The target is a bacterial nucleotidyltransferase domain-containing protein.

Target sequence: MNIINELVKIAKLDKEILALILFGSITRQENLNDSDVDICIILKSREYSAKHLSYKKLKYLKEFNLDIQIFQQLPIYIKKRVMKEGKILFCKDEDEMYKIAFKTMEEFTDFEHIYRDYLKEVAHAG

Starting nanobody, numbered sequentially along the chain: QVQLVESGGGLVQPGRSLRLSCAASGYTYPVIYMAWYRQAPGKQRELVASIMLFLLPDYADSVKGRFTISRDNGKNTVYLQMNSLKPEDTAVYYCNVGDSRYWGQGTQVTVSS

Predicted complex (target, then binder):
């Protein structure tokens, strides 16, 4: 966990970062295993270009040998997993985090309804 | 090693209250998602209430206004306050942490008419 502690120290100094979330298979069941650890960086709410997000991700991947993701780049079903399976390493602003979490769960609910409707159609057609 | 220990169940008369607790040990950091499920004999396990850090709780329709989920900030402990209990609330109650597939033994709630 020394590498996690170093990441936290550096990430706290990054003004664009809102929160750092530990997630993945290790958060679901078992003791920490560095090969299974996923780190999700949640950036503050604003518009980011795809290039900016990728640069931010590469900045941290170059310095840390961890599986690092940027929340804003993730598909909605992975964003939901981050929120439901995740553990908080730090969060700079709880009100902003509330808005992001609420939007994520709301968007996932919309996705889930569409997906369930699709499965019902496939089941009846088959 | 993650461990879930549910407690607070018992035998009560309709209209009475119970408070369930779940201690989730083996976690270093605050877990975002915690929930209570229940399973009546011969039925599937169903979601009763859930709470995410930073969000308002969510409830099954059958328990809205009667049950309240809460959590201890800084600890991975979740509670379920169950008021105005009905016989149909009879079940084994399980907590869930992090939307995990791991389940504890649960705590039995029996509401006897």
């Amino acid at each position: 966990m020394n590498i996690i502690n170093e990441l936290v120290k550096i990430a706290k100094l990054d003004k664009e970062i809102l929160a750092l979330i530990l997630f993945g298979s290790i958060t679901r069941q078992e003791n920490l295993n560095d090969s299974d650890v996923d780190i999700c960086i949640i950036l503050k709410s604003r518009e980011y270009s795809a290039k900016h997000l990728s640069y931010k991700k590469l900045k941290y991947l170059k310095e840390f040998n961890l599986d690092i993701q940027i929340f804003q780049q993730l598909p909605i079903y992975i964003k939901k997993r981050v929120m439901k399976e995740g553990k908080i390493l730090f969060c700079k602003d709880e009100d902003e985090m509330y808005k992001i979490a609420f939007k994520t769960m709301e968007e996932f609910t919309d996705f889930e309804h569409i997906y369930r409707d699709y499965l019902k159609e496939v089941a009846h057609a088959g | 090693q993650v461990q879930l220990v549910e407690s607070g169940g018992g035998l009560v008369q309709p209209g009475r209250s119970l408070r369930l607790s779940c201690a989730a040990s083996g976690y270093t950091y605050p877990v975002i998602y915690m929930a209570w499920y229940r399973q009546a004999p011969g039925k599937q396990r169903e979601l009763v209430a859930s709470i995410m850090l930073f969000l308002l709780p969510d409830y099954a329709d059958s328990v809205k206004g009667r049950f309240t989920i809460s959590r201890d900030n800084g600890k991975n402990t979740v509670y379920l306050q169950m008021n105005s209990l009905k016989p149909e609330d009879t079940a084994v109650y399980y907590c869930n942490v992090g939307d995990s597939r791991y389940w504890g033994q649960g705590t039995q709630v029996t509401v006897s008419s």

All structures and judgments of binding here are computed predictions of interface quality, untested by experiment.

Q: What does p.Leu55Met + p.Asp99Ser do to the starting nanobody?

A: It comes out far behind in the prediction. Binder Leu55 in CDR2 lay against target Tyr98, Ala101 and Phe102, and Asp99 in CDR3 against target Lys84. The variant cannot be placed reliably, so neither substitution can be singled out.

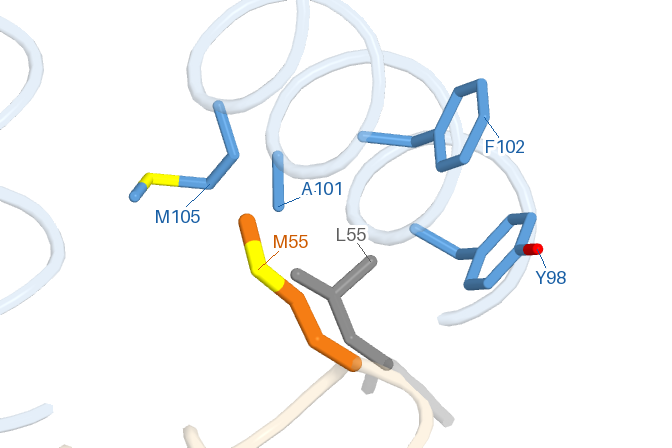
p.Leu55Met laid onto the earlier pose near target Tyr98, Ala101, Phe102 and Met105, with the old side chain gray, the new orange and the target blue. Here and below, any dashes link polar atoms that lie close in one sampled model; the text goes by what most predictions agree on, which may be fewer bonds.

Q: How does p.Pro30Arg + p.Phe54Pro fare?

A: The pair comes out ahead in the prediction and becomes the baseline. In CDR1, Arg30 keeps the backbone hydrogen bond to target Ile88 and adds a salt bridge to Glu94. Pro54 gives up phenylalanine's contacts with target Ile88, Cys91, Met97 and Tyr98, but binder Leu53 now reaches Met97, and Met52 and Leu56 reach Ala101. The charge pair, the repacked CDR2 or both may help.

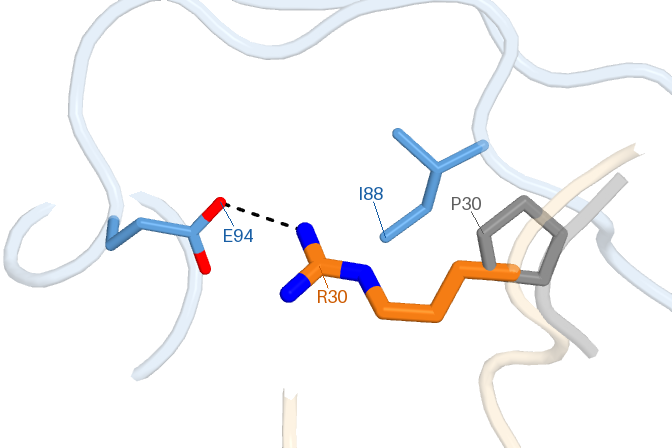
p.Pro30Arg with target Ile88 and Glu94.

Q: What about p.Gly26Asn + p.Tyr33Leu?

A: The prediction puts it far behind, with no dependable pose. In CDR1, Gly26 grazed target Glu30 and Tyr33 rested on target Lys84. Losing glycine's flexibility or tyrosine's broad ring could matter.

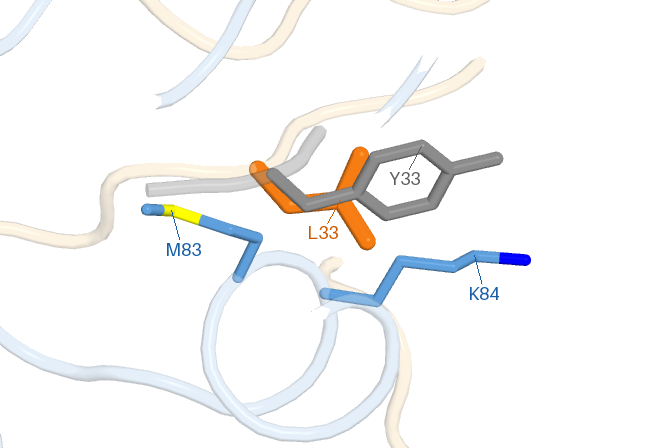
p.Tyr33Leu laid onto the earlier pose beside target Met83 and Lys84.

Q: Where does p.Arg30Lys + p.Gly98Leu land?

A: Far behind in the prediction, and its placement is uncertain. Lysine retains the charge that paired with target Glu94, though with shorter reach. Leucine adds bulk where CDR3's Gly98 skimmed target Lys84 and Glu85, so crowding is another possible cause.

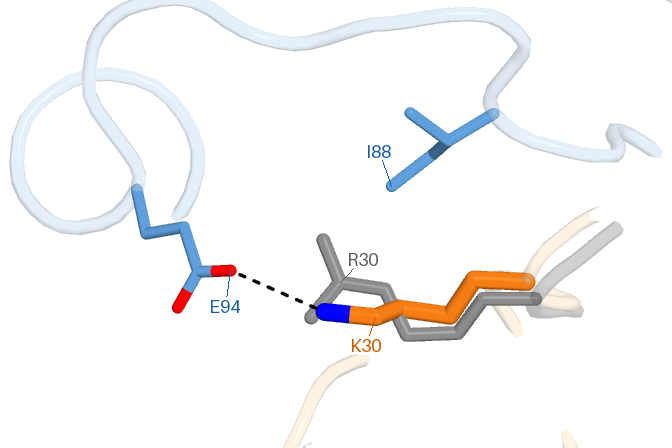
p.Arg30Lys with target Ile88 and Glu94.

Q: What follows from p.Tyr33Thr + p.Leu55Ile?

A: This step comes out ahead in the prediction, and both substitutions join the baseline. Thr33 still meets target Lys84 and adds a hydrogen bond to the backbone of Met83, which suits a hydroxyl held close to the main chain. Ile55 touches target Phe102 as well as Tyr98, whereas the baseline's leucine touched only Tyr98. Either gain may offset binder Met52 losing Lys84 and Ala101.

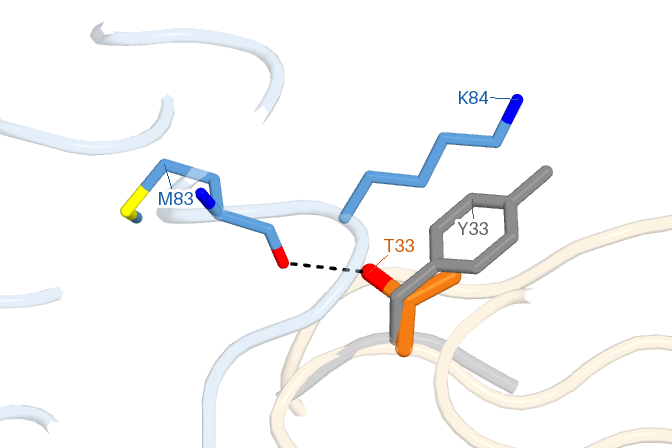
p.Tyr33Thr with target Met83 and Lys84.

Q: How does p.Met52Ile + p.Ile55Phe compare?

A: It falls far behind in the prediction. Ile52 holds target Met105 but loses Met83, while Phe55 holds target Tyr98 but loses Phe102. Both remain hydrophobic, suggesting that this helical surface also demands the right reach and shape.

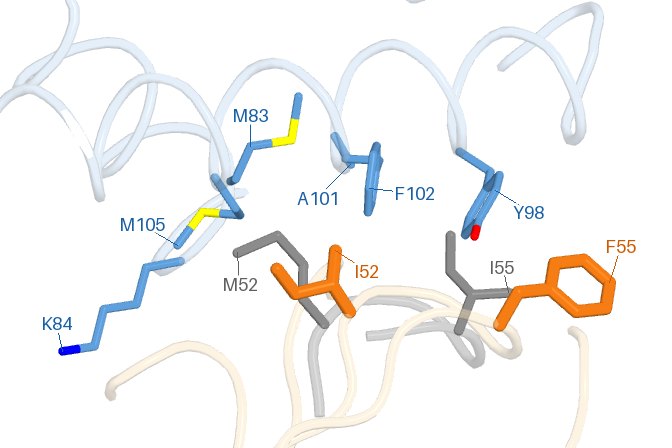
p.Met52Ile + p.Ile55Phe with target Met83, Tyr98, Phe102 and Met105.

Q: And p.Leu53Asp + p.Pro54Ala?

A: This variant ends far behind in the prediction, without a trustworthy pose. Both original CDR2 residues leaned on target Tyr98. Aspartate brings charge to a nonpolar contact and alanine loosens the loop, either of which could be costly.

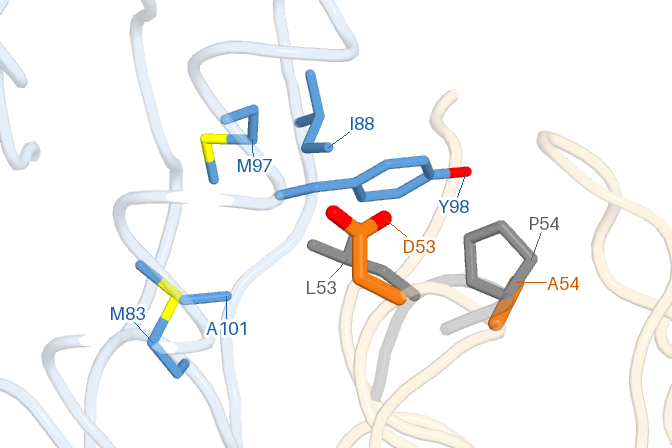
p.Leu53Asp + p.Pro54Ala near target Met97 and Tyr98.

Q: What happens with p.Ile32Arg + p.Ser100Glu?

A: The prediction leaves it far behind and finds no reliable placement. Binder Ile32 nestled among target Ile21, Met83, Gly86 and Ile88, with a backbone hydrogen bond to Gly86. CDR3's Ser100 had no lasting contact, so charged arginine at that greasy site is the likelier culprit.

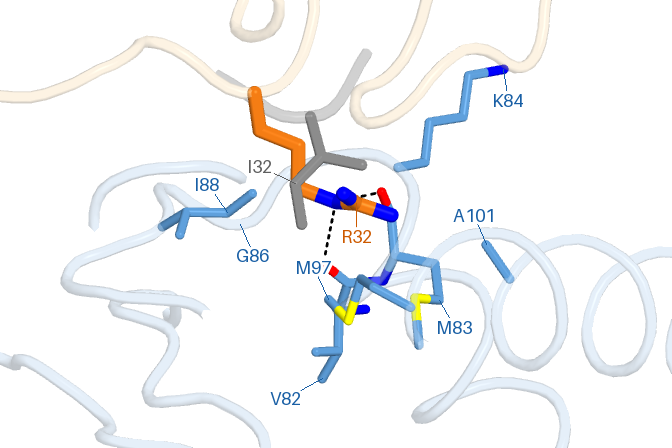
p.Ile32Arg near target Met83, Gly86 and Ile88.

Q: What comes of p.Tyr29Gly + p.Val31Pro?

A: It moves ahead in the prediction and is carried forward as the baseline. Tyr29 lay against target Ile88 and Leu89, and Val31 against Lys87, but their replacements only brush that strand. Meanwhile binder Thr28 gains contact with target Leu22, Arg30 with Ile88, and Arg101 with Glu30. Glycine and proline may reshape CDR1 so that other residues sit better.

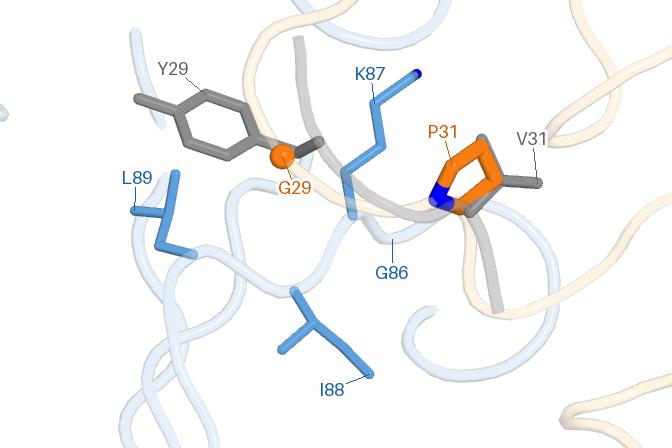
p.Tyr29Gly + p.Val31Pro along target Gly86, Lys87, Ile88 and Leu89.

Q: How does p.Leu53Arg + p.Gly98Arg turn out?

A: It comes out far behind in the prediction, with its pose unresolved. One arginine replaces leucine against target Met97 and Tyr98, and the other replaces glycine close to target Lys84 and Glu85. Bulk and charge could be unwelcome at either site.

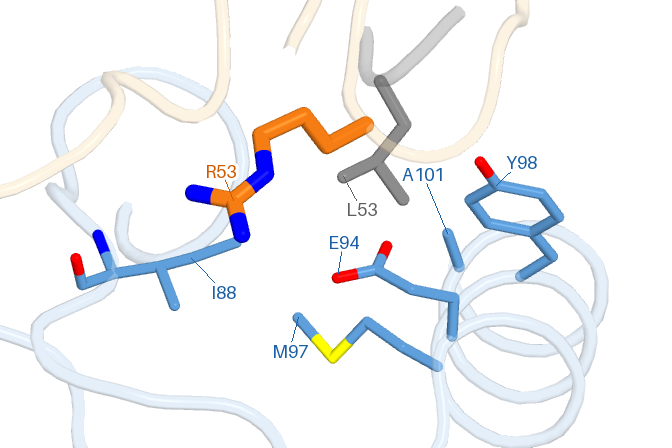
p.Leu53Arg laid onto the earlier pose near target Glu94, Met97 and Tyr98.

Q: What is the effect of p.Arg30Tyr + p.Thr33Tyr?

A: The pair drops far behind in the prediction. Tyr30 preserves the backbone bond and packing with target Ile88 but loses the Glu94 salt bridge. Tyr33 touches target Lys84 without bonding to Met83, and binder Tyr102 loses its hydrogen bond to target Gln29. These polar losses plausibly explain the drop.

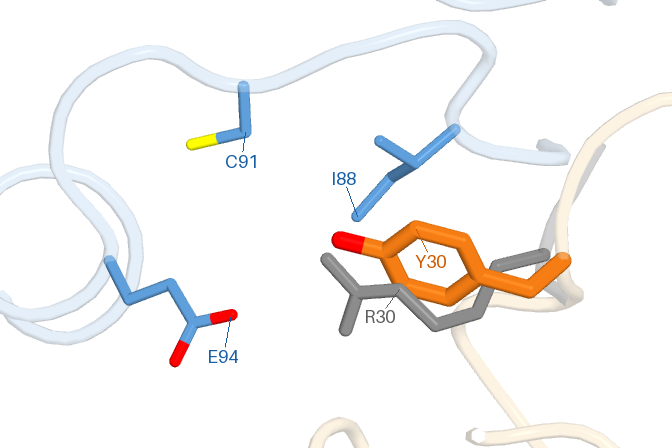
p.Arg30Tyr with target Ile88, Cys91 and Glu94.

Q: What about p.Gly98Ser + p.Tyr102Leu?

A: It comes out about level in the prediction, so the baseline stays. Binder Ser98 settles against target Glu85, showing room for a small side chain. Leu102 loses tyrosine's packing and hydrogen bond with target Gln29. Either the effects cancel or both are minor.

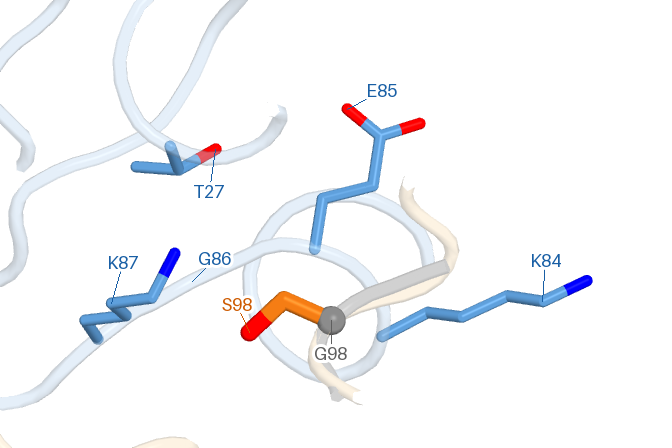
p.Gly98Ser near target Lys84, Glu85 and Gly86.

Q: Where does p.Thr33Asn + p.Pro54Phe finish?

A: Behind in the prediction. Asn33, although polar, touches target Lys84 without bonding to Met83, and Phe54 lacks proline's contact with target Tyr98. Binder Met52 gains Lys84, but Ile55 loses target Phe102, Asp99 loses Lys84, and Tyr102 loses its Gln29 bond. The cost may be spread across the loops.

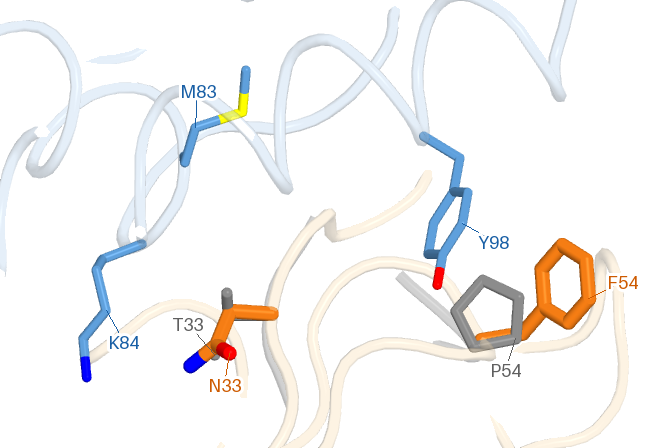
p.Thr33Asn + p.Pro54Phe with target Met83, Lys84 and Tyr98.

Q: How does p.Thr33Gly + p.Leu53Trp do?

A: The prediction places it far behind, with no settled pose. Glycine removes the hydroxyl suited to target Met83's backbone, and tryptophan may be too large for leucine's place against target Met97 and Tyr98.

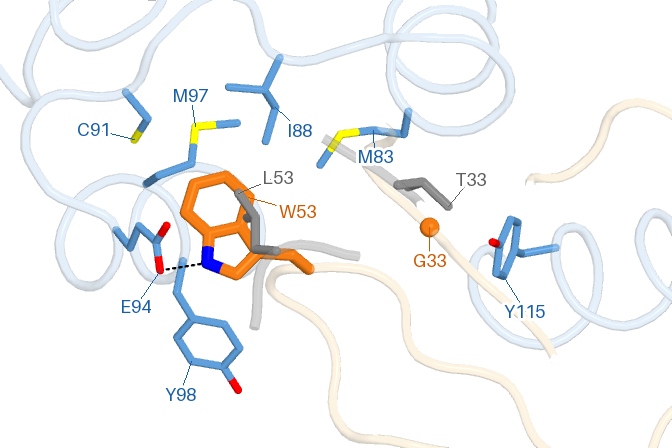
p.Thr33Gly + p.Leu53Trp near target Met83, Met97 and Tyr98.

Q: What does p.Leu53Lys + p.Tyr102Phe bring?

A: It comes out far behind in the prediction. Lys53 forms a salt bridge with target Glu94 and keeps Tyr98, but loses Met97. The pose shifts, binder Ile55 leaves target Tyr98, and binder Phe102 lacks tyrosine's contact with target Gln29. Since losing that contact was tolerated earlier, lysine is the likelier cause despite its salt bridge.

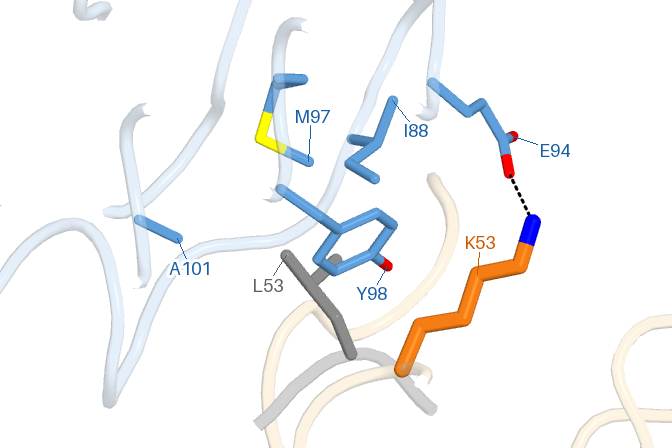
p.Leu53Lys with target Glu94, Met97 and Tyr98.

Q: And p.Tyr27Phe + p.Ser100Leu?

A: The prediction has it roughly even, leaving the baseline unchanged. CDR1's Phe27 rests on target Lys87 as tyrosine did, so the hydroxyl seems dispensable. Leu100 loses serine's glancing contact with target Arg28 and Glu30. Binder Ile55 also loses target Phe102, Arg101 its packing with Glu30, and Tyr102 its Gln29 bond, with little apparent cost.

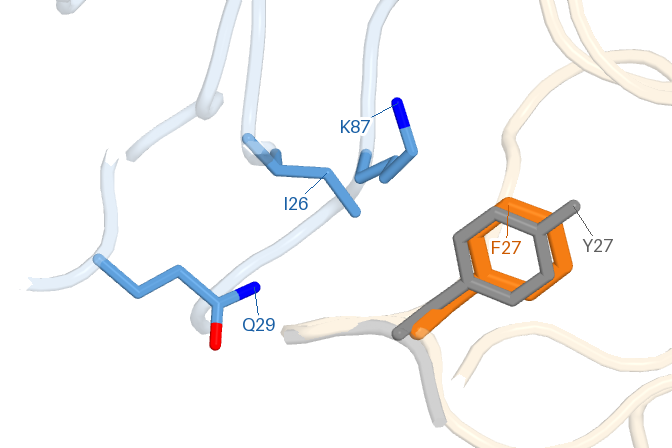
p.Tyr27Phe with target Ile26, Gln29 and Lys87.

Q: What results from p.Tyr27Asp + p.Thr33Leu?

A: It comes out behind in the prediction. Asp27 adds a salt bridge to target Lys87, while Leu33 keeps target Lys84 but cannot replace threonine's bond to Met83. Binder Ile55 loses target Phe102, and Asp99 moves away from both Lys84 and the like-charged Glu85. The new charge pair apparently does not cover the losses.

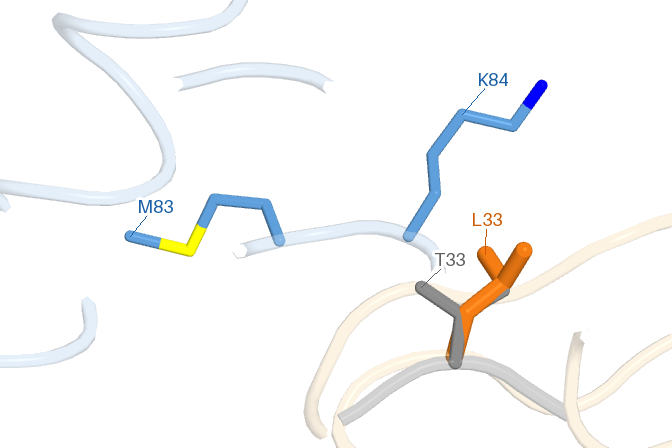
p.Thr33Leu with target Met83 and Lys84.

Q: Which design is best overall?

A: The baseline carrying p.Tyr29Gly + p.Pro30Arg + p.Val31Pro + p.Tyr33Thr + p.Phe54Pro + p.Leu55Ile comes out far ahead of the start in the prediction, with a confidently modelled interface.

Its sequence: QVQLVESGGGLVQPGRSLRLSCAASGYTGRPITMAWYRQAPGKQRELVASIMLPILPDYADSVKGRFTISRDNGKNTVYLQMNSLKPEDTAVYYCNVGDSRYWGQGTQVTVSS

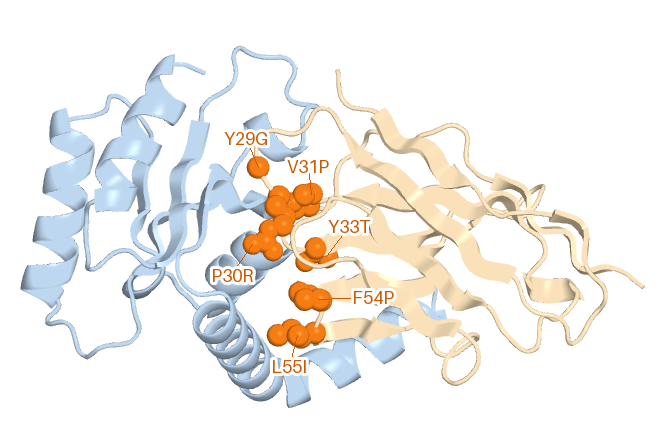
The final complex, target pale blue and binder pale orange, with side chains that differ from the start as orange spheres.

Q: What does this target want from a binder?

A: Substitutions came in pairs, so individual preferences are inferences. The predictions favor a CDR1 whose backbone bonds to target Gly86 and Ile88, with hydrophobic Ile32 against Ile21 and Met83, Arg30 reaching Glu94, and Thr33's hydroxyl at Met83's backbone. Gly29 with Pro31 suits this loop, and either tyrosine or phenylalanine serves at binder position 27.

In CDR2, they favor nonpolar Met52, Leu53, Pro54, Ile55 and Leu56 covering target Met83, Met97, Tyr98, Ala101, Phe102 and Met105. CDR3 appears more forgiving at binder positions 100 and 102, while position 98 seems best kept small.

The predictions argue against charge at binder positions 32 and 53, large rings at 53 and 55, and giving up Thr33's hydrogen bond or nonpolar packing while adding a salt bridge.